User: Which surface does this minibinder cover on ribosomal protein S18-alanine N-acetyltransferase from Kordiimonas?

Target sequence: MAESVSGKYSVTAVNVSDEDTIAAFSEVHRAAFEAQNENGWAEKSIKSSLEISGTAGFVFKDGEQTVGALMVRTVCDESELITVAVHPEWQLKGVGKWILSFMVDYLKGQNVATCFLEVRQDNLKAVSLYSKIGFVQVGFRRGYYQNREGKRTDALLYSFDLLNKK

Starting binder, 76 residues: EKIEIQLDRELNKKEVKKKAKEIMKKYAEDFEKYGRFRRIKKDPEGWYVDVSEGPGQRFVLEFKGNKVILTIIPPN

Here is the predicted structure of the unmutated complex.
């Protein structure tokens, strides 16, 4: 499990009708992505995404502090990791591993066969984490992302086979 | 954010992709240049279509019976 400041971990499902979970998700998502000079999600974007069929969202807490967020979307037997966030003050404390381990267990419980995701090639921390969890690269989109300097980088497509991992 | 579009009838796979392109040309600024279909998947309620427009925008179209629900969401 992730190293904790308070020593009490919890995971809460995000519900469209539960404004506190929506706010907690938006708060940690904005903190994480804006620290990387990317846009975080406003509450209305989270609500809209949750209303798409097959979508599940979760917030991860250490005591009262929201330290992570996860959203997945399942269509039939395939799921996509839509977004994942780790609060910047909780980096390098195992929160990312905690979130992804939870996701794998959750998706197995939903009888999902495959989970996939897309990630920037130059996001080295995320790529390393996904590989350590057991995701394997199955494709890429050449030059898909453009950085602030106009330099392009690939989007890597990763997959996790949930049927053969337990 | 969300846009509901009415259809005359339920569409098959070929028609879904064609209709999705028509919708994307109307709502995605640079669909012709940067648009990419990420997934087209049958589900019990109809069709799920996921389209990206480069790193800037994601579009999810849910074809359900005689309507399409378009959701425009951030890429991350």
């Amino acid at each position: 499990m992730a190293e904790s400041v308070s020593g009490k971990y919890s995971v809460t499902a995000v519900n469209v009708s539960d404004e506190d979970t929506i706010a907690a998700f938006s708060e940690v998502h904005r903190a994480a992505f804006e620290a990387q000079n990317e846009n975080g999600w406003a509450e209305k974007s989270i609500k809209s995404s949750l209303e798409i069929s097959g979508t599940a969202g979760f917030v991860f807490k250490d005591g009262e502090q929201t330290v992570g967020a996860l959203m997945v979307r399942t269509v039939c037997d395939e799921s996509e990791l839509i977004t994942v966030a780790v609060h910047p003050e909780w980096q390098l404390k195992g929160v990312g591993k905690w979130i992804l381990s939870f996701m794998v267990d959750y998706l197995k419980g939903q009888n999902v066969a495959t989970c996939f995701l897309e990630v920037r090639q130059d996001n080295l921390k995320a790529v390393s984490l996904y590989s350590k969890i057991g995701f394997v690269q199955v494709g890429f989109r050449r030059g898909y992302y453009q950085n602030r300097e106009g330099k392009r980088t690939d989007a890597l497509l990763y997959s996790f086979d949930l049927l053969n991992k337990k | 954010e969300k846009i509901e579009i009415q259809l005359d009838r339920e569409l098959n796979k070929k028609e879904v992709k064609k209709k999705a392109k028509e919708i994307m040309k109307k709502y995605a600024e640079d669909f012709e240049k940067y648009g990419r279909f990420r997934r087209i998947k049958k589900d019990p309620e109809g069709w799920y279509v996921d389209v990206s427009e480069g790193p800037g925008q994601r579009f999810v179209l849910e074809f359900k019976g005689n309507k399409v629900i378009l959701t425009i969401i951030p890429p991350n």

Expert: The binder's strands lie across target I52, S53 and V75 and a charged patch that includes target R73, E78, E80, E118 and R141, reaching target Y144. Its C-terminal loop sits by target F33 and W41. Every structure and binding outcome here is computed, and none is measured.

User: What do E1T, K64N and T71F do to the starting binder?

Expert: They give a poorer predicted binder, so the start remains the working design. On strand 4, the shorter N64 loses lysine's hydrogen bond to target S53. F71 keeps threonine's contact with target I52 but trades target S48 for E51, while binder E62 comes away from target I52. Position 1 only grazes the target either way.

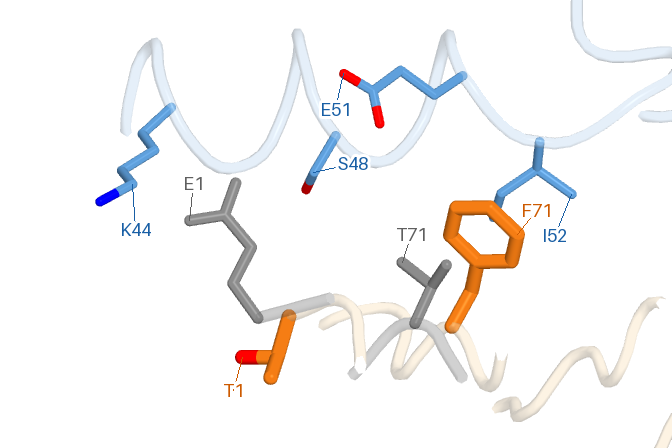
T71F and E1T near target S48, E51 and I52, with old side chains gray, new ones orange and target residues blue. These views use one predicted model apiece and draw its polar contacts as dashes; the text goes by what most predictions agree on, which may be fewer bonds.

User: What about Y34W, R38N and N76S?

Expert: The predicted effect is negative. On strand 2, N38 gives up arginine's salt bridges to target E80 and E118 for a hydrogen bond to target R141. The terminal S76 rests against target F33 and W41 but lacks the backbone hydrogen bond to the latter. W34 reaches target R152, apparently without compensating.

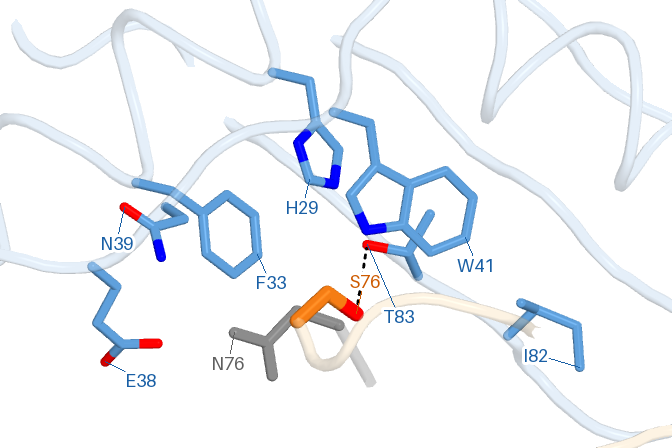
N76S among target H29, F33, W41 and T83.

User: And R39L, G54Y and N76Q?

Expert: Together they are a predicted loss. Leucine cannot keep R39's salt bridge to target E78, and Y54, despite its size, only brushes target Y144. Q76 gains hydrogen bonds to target H29 and T83, so added bonds need not mean a better design.

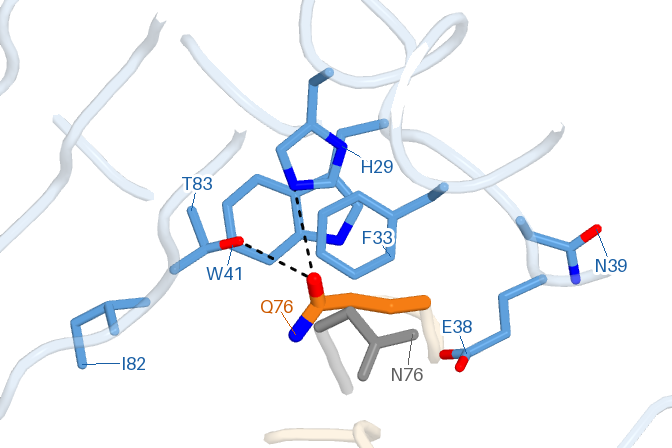
N76Q beside target H29, F33, W41 and T83.

User: How do K2R, R38Q and E53V fare?

Expert: This set is predicted to be advantageous and becomes the working design. R2 keeps the salt bridge to target E51 and adds packing against target S48 and E51. Q38 gives up the salt bridges but hydrogen-bonds to target R141, which arginine probably repelled. N38 made that bond in a losing design, so it does not guarantee a gain. V53 has no lasting contact, and the unchanged N76 now reaches target H29 and E38.

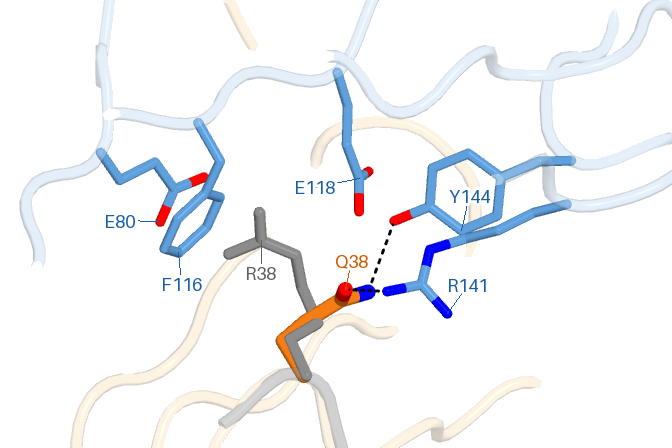
R38Q among target E80, E118, R141 and Y144.

User: What happens with G54L, E62S and P75T?

Expert: They bring a large predicted loss. The binder cannot be placed reliably, so only the old contacts offer clues. E62 lies against target I52 and hydrogen-bonds to target S53, a reach serine probably lacks. P75 may shape the loop for its backbone bond to target W41, while G54 only skims target Y144.

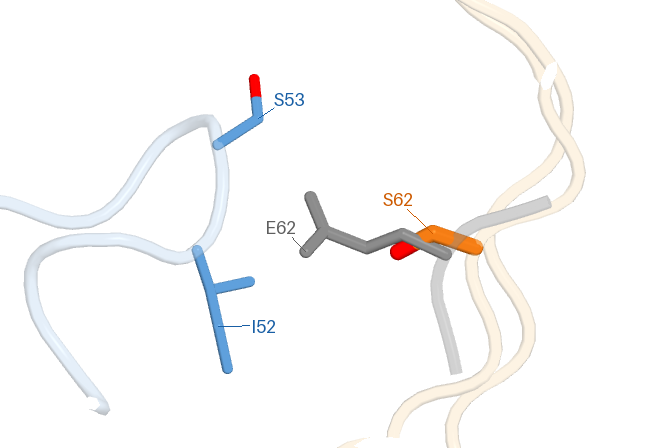
E62S with target I52 and S53.

User: What about R2K, R36Q and N76L?

Expert: This is a much poorer predicted binder. In the working design, N76 hydrogen-bonds to target H29 and T83 through its backbone, and to target E38 and N39 through its side chain. Leucine offers only packing against target F33 and W41, and P75's bond to target W41 disappears too. That probably outweighs Q36's new bond to target R141. K2 retains the salt bridge.

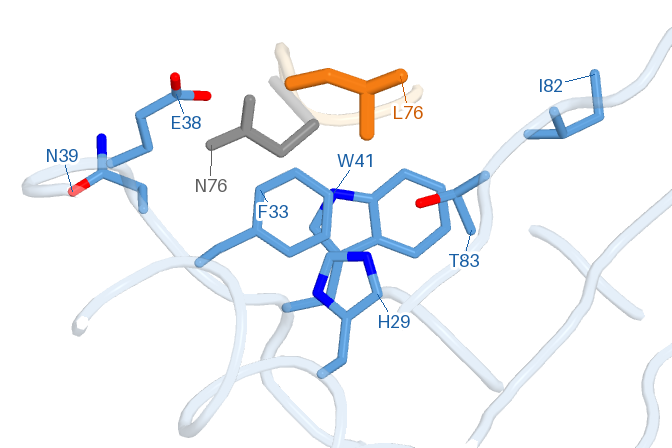
N76L among target F33, E38, N39 and W41.

User: And Y34I, E45K and N76Q?

Expert: The predicted effect is strongly negative. Loop positions 34 and 45 have little contact to lose, which points toward position 76. Glutamine bonds to target H29 and T83 but not to target E38 or N39, suggesting that its extra methylene misplaces the amide. P75 again loses its bond to target W41.

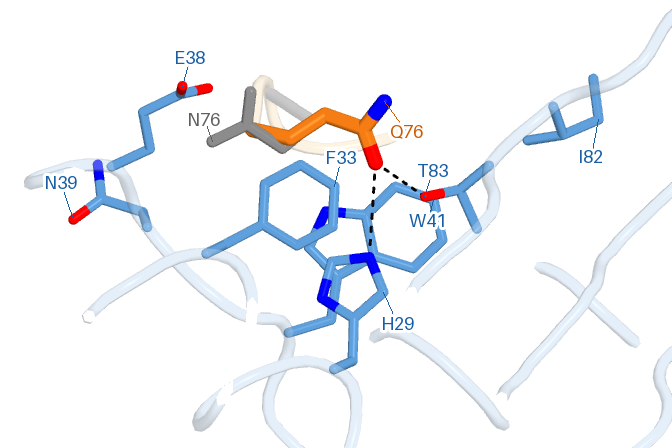
N76Q with target H29, E38, N39 and T83.

User: What do S52A, P55A and Q57N do?

Expert: They yield a predicted gain and are carried into the working design. In the loop after strand 3, A55 nestles against target Y144 and Y145, where proline meets only the latter. A52 gives up serine's hydrogen bond to target Y144, and position 57 stays off the interface. A better fit against the tyrosines is plausible, but no change is isolated.

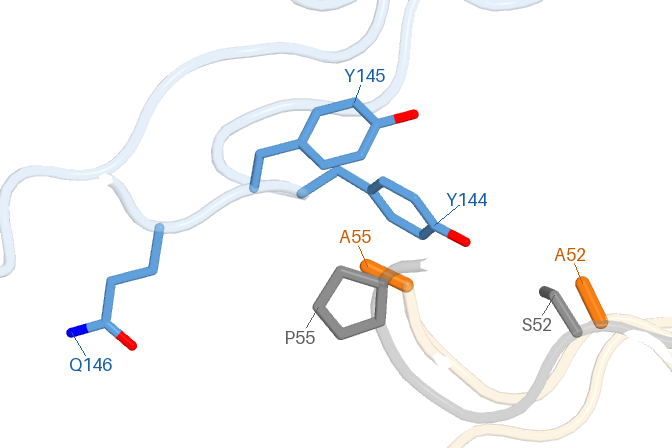
P55A and S52A beside target Y144, Y145 and Q146.

User: How about Y48H, A55P and N76Q?

Expert: The combination is predicted to be very damaging. On strand 3, the smaller H48 keeps target V75 but loses tyrosine's contact with target R73. Q76 lacks asparagine's bonds to target H29 and N39. The restored proline touches both target tyrosines here, so the other changes look more suspect.

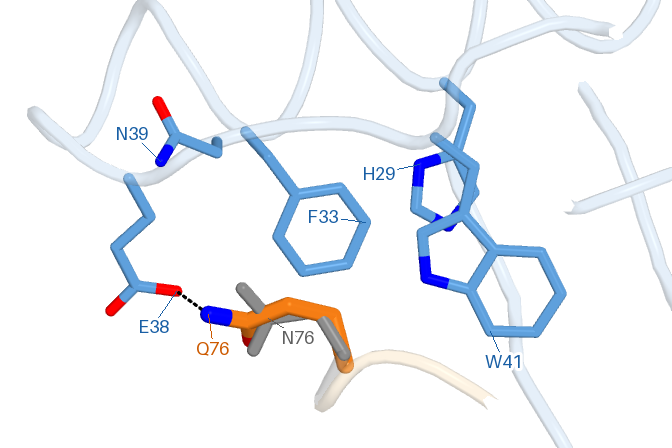
N76Q near target H29, F33, E38 and N39.

User: What follows from E45V, R58K and E62Q?

Expert: A large predicted loss follows, which the contacts only partly explain. Position 58 switches its salt bridge from target E80 to E118, and Q38 loses its bond to target R141. Q62 keeps glutamate's contacts though not its charge, and position 45 is peripheral.

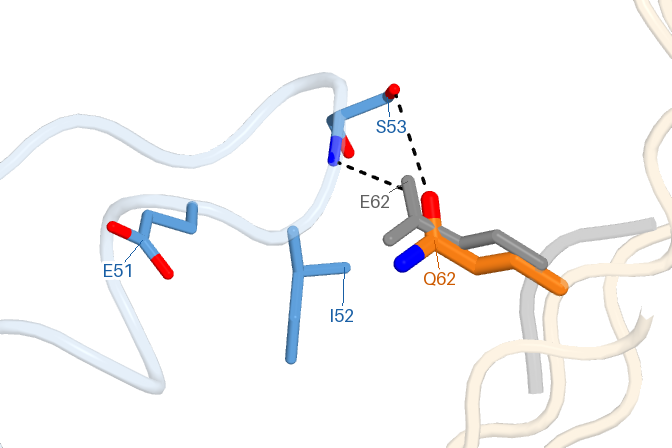
E62Q beside target E51, I52 and S53.

User: And R39Y, G54Q and E62R?

Expert: That design is a poorer predicted binder. Y39 loses arginine's packing against target V75 and its bond to the backbone of target E78. R62 merely grazes target S53, where glutamate hydrogen-bonds, and K64 loses that partner too, perhaps because the neighboring positive charges repel. Q54 preserves glycine's backbone bond to target Y144.

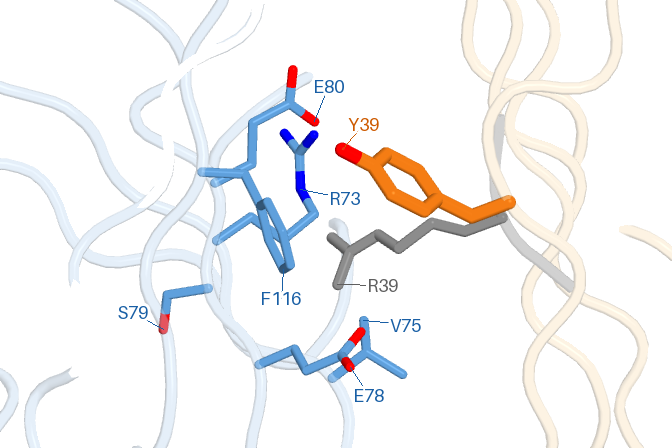
R39Y among target V75, E78, E80 and F116.

User: What about D43N, Y48Q and P74A?

Expert: They are predicted to be highly damaging, and no dependable binding arrangement emerges. Y48 rests on target R73 and V75, and P74 on target W41 and S45, so removing both rings probably strips support from separate parts of the interface. D43 makes only glancing contact beforehand.

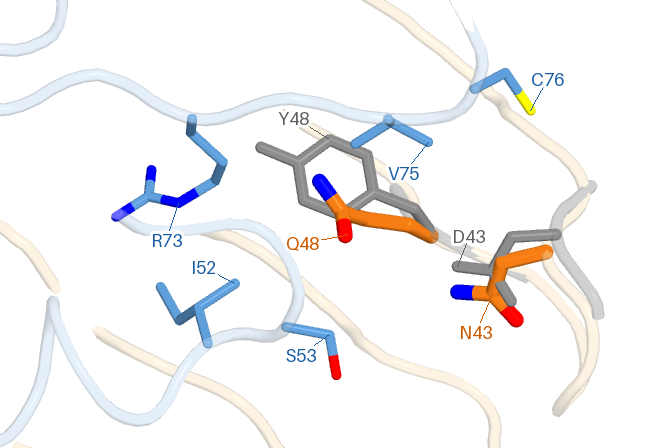
Y48Q and D43N near target R73, V75 and C76, with the variant laid onto the earlier design's pose.

User: How do R36E, G54V and E62S turn out?

Expert: The predicted loss is large, even though E36 turns a like-charge encounter with target R141 into a salt bridge. The short S62 loses the hydrogen bonds to target S53, and K64's goes as well. V54 loses the backbone bond to target Y144; A55 picks one up but stops packing against the tyrosines. Branched valine may distort this loop.

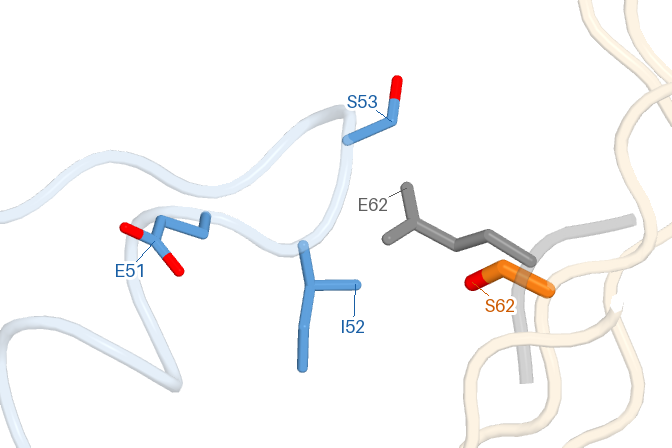
E62S near target E51, I52 and S53.

User: What do R36M, V60M and N76T give?

Expert: They give a far poorer predicted binder. T76 touches target W41 and T83 without asparagine's hydrogen bonds. M60 keeps valine's contact with target I52 and extends to target R73, possibly displacing Y48, which loses that contact. M36 lies against target R141, but the added packing does not appear to compensate.

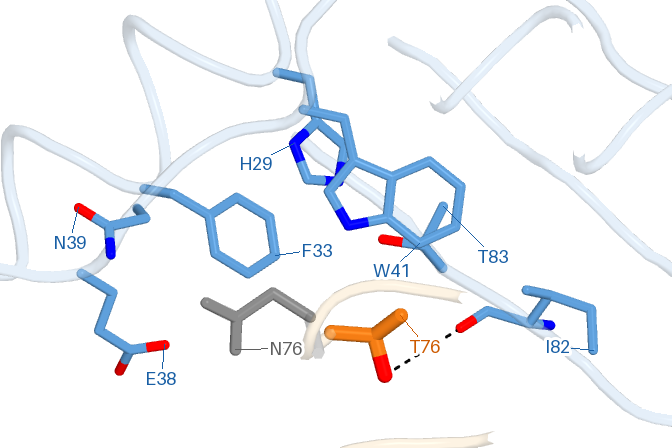
N76T among target F33, E38, W41 and T83.

User: And E45Y, G54M and P75D?

Expert: Their predicted effect is sharply negative. M54 loses the backbone bond to target Y144, and D75 the one to target W41. Nearby, I73 slides from target W41 and I52 to target S48 and S49, and N76 lets go of target H29, suggesting that proline's rigidity positions the tail. Y45 finds no stable partner.

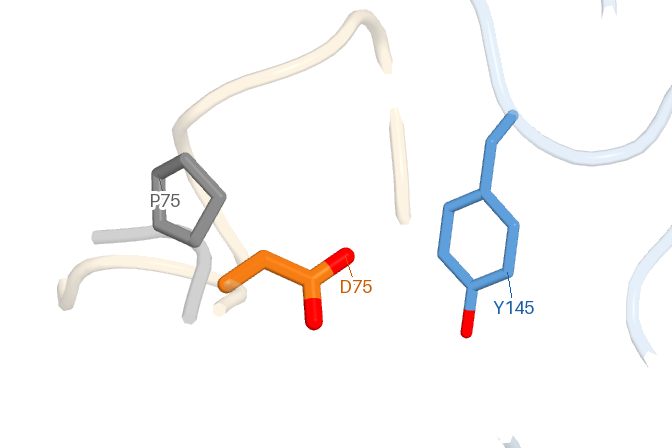
P75D with target Y145.

User: What happens with D50H, P75F and N76D?

Expert: The result is a large predicted loss, and the binder shifts on the target. D76 loses asparagine's whole hydrogen-bond network, plausibly because its carboxylate cannot donate a bond and is repelled by target E38. F75 trades a backbone bond for packing against target N39 and W41. H50 replaces a like-charge pairing with a hydrogen bond to target E80, but any benefit is hidden.

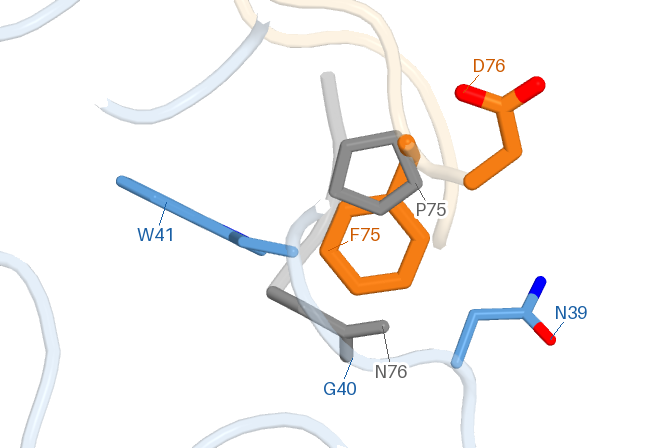
N76D and P75F by target N39, G40 and W41, with the old binder laid onto the new pose.

User: How about R39Y, K64Y and N76Y?

Expert: These are predicted to be severely damaging, leaving the binder's placement uncertain. The original residues all make hydrogen bonds: R39 to target E78, K64 to target S53, and N76 around target E38. Bulky rings probably fit these polar roles badly, though the blame cannot be divided.

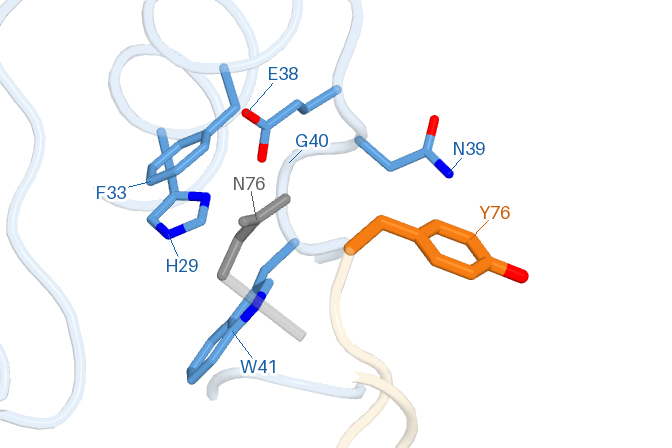
N76Y near target F33, E38 and W41, with the variant laid onto the earlier design's pose.

User: What about R2L, Y48F and G54L?

Expert: This design is a much poorer predicted binder. L2 forfeits the salt bridge to target E51. L54 leans on target Y144 without glycine's backbone bond, and A55 comes off both tyrosines. F48 keeps the ring's contacts and adds target I52, making it a less obvious cause.

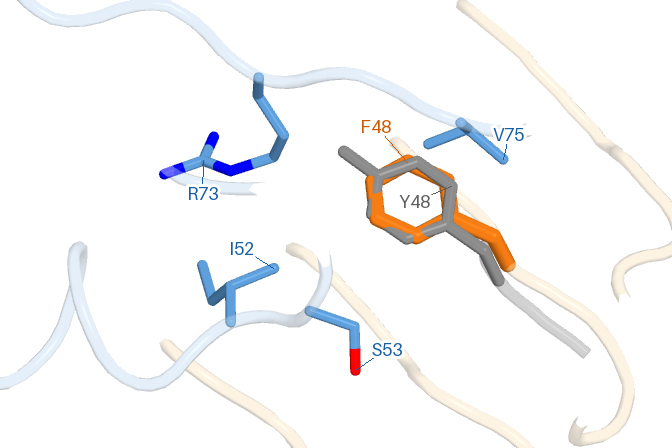
Y48F among target I52, S53, R73 and V75.

User: Which design is best overall?

Expert: The working design carrying K2R, R38Q, S52A, E53V, P55A and Q57N is a far better predicted binder than the start, with a confidently modelled interface.

Its sequence: ERIEIQLDRELNKKEVKKKAKEIMKKYAEDFEKYGRFQRIKKDPEGWYVDVAVGAGNRFVLEFKGNKVILTIIPPN

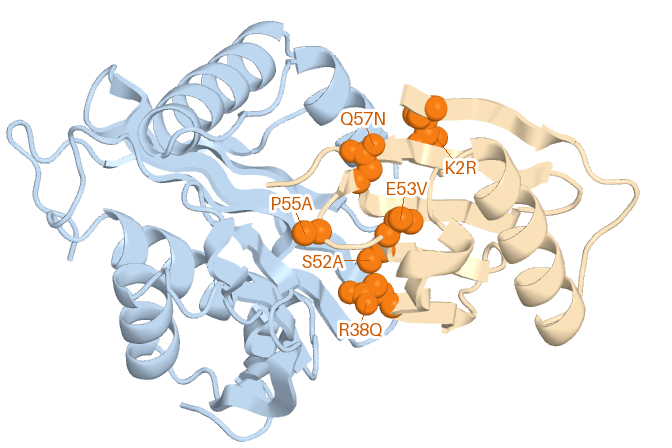
The final complex, with the target pale blue, the binder pale orange and side chains that differ from the start as orange spheres.

User: What does this target want from a binder?

Expert: Because the changes come in groups, preferences at single positions are inferences. The predictions favor a tail with I73, P74 and P75 against target W41, ending in N76, which hydrogen-bonds to target H29, E38, N39 and T83. Every design replacing that asparagine fares worse, even with glutamine or aspartate.

Across the strands, they favor aromatic Y48 on target R73 and V75, compact V60 and T71 on target I52, and E62 and K64 bonding to target S53. Positive side chains suit the acidic spots: R2 at target E51, R39 and K41 around target E78, and R58 at target E80. Neutral Q38 appears to suit the mixed charges of target E118 and R141, and small G54 and A55 fit by target Y144 and Y145.

The predictions argue against enlarging position 54, replacing E62 or the tail's prolines, and trading well-placed polar side chains for hydrophobic bulk.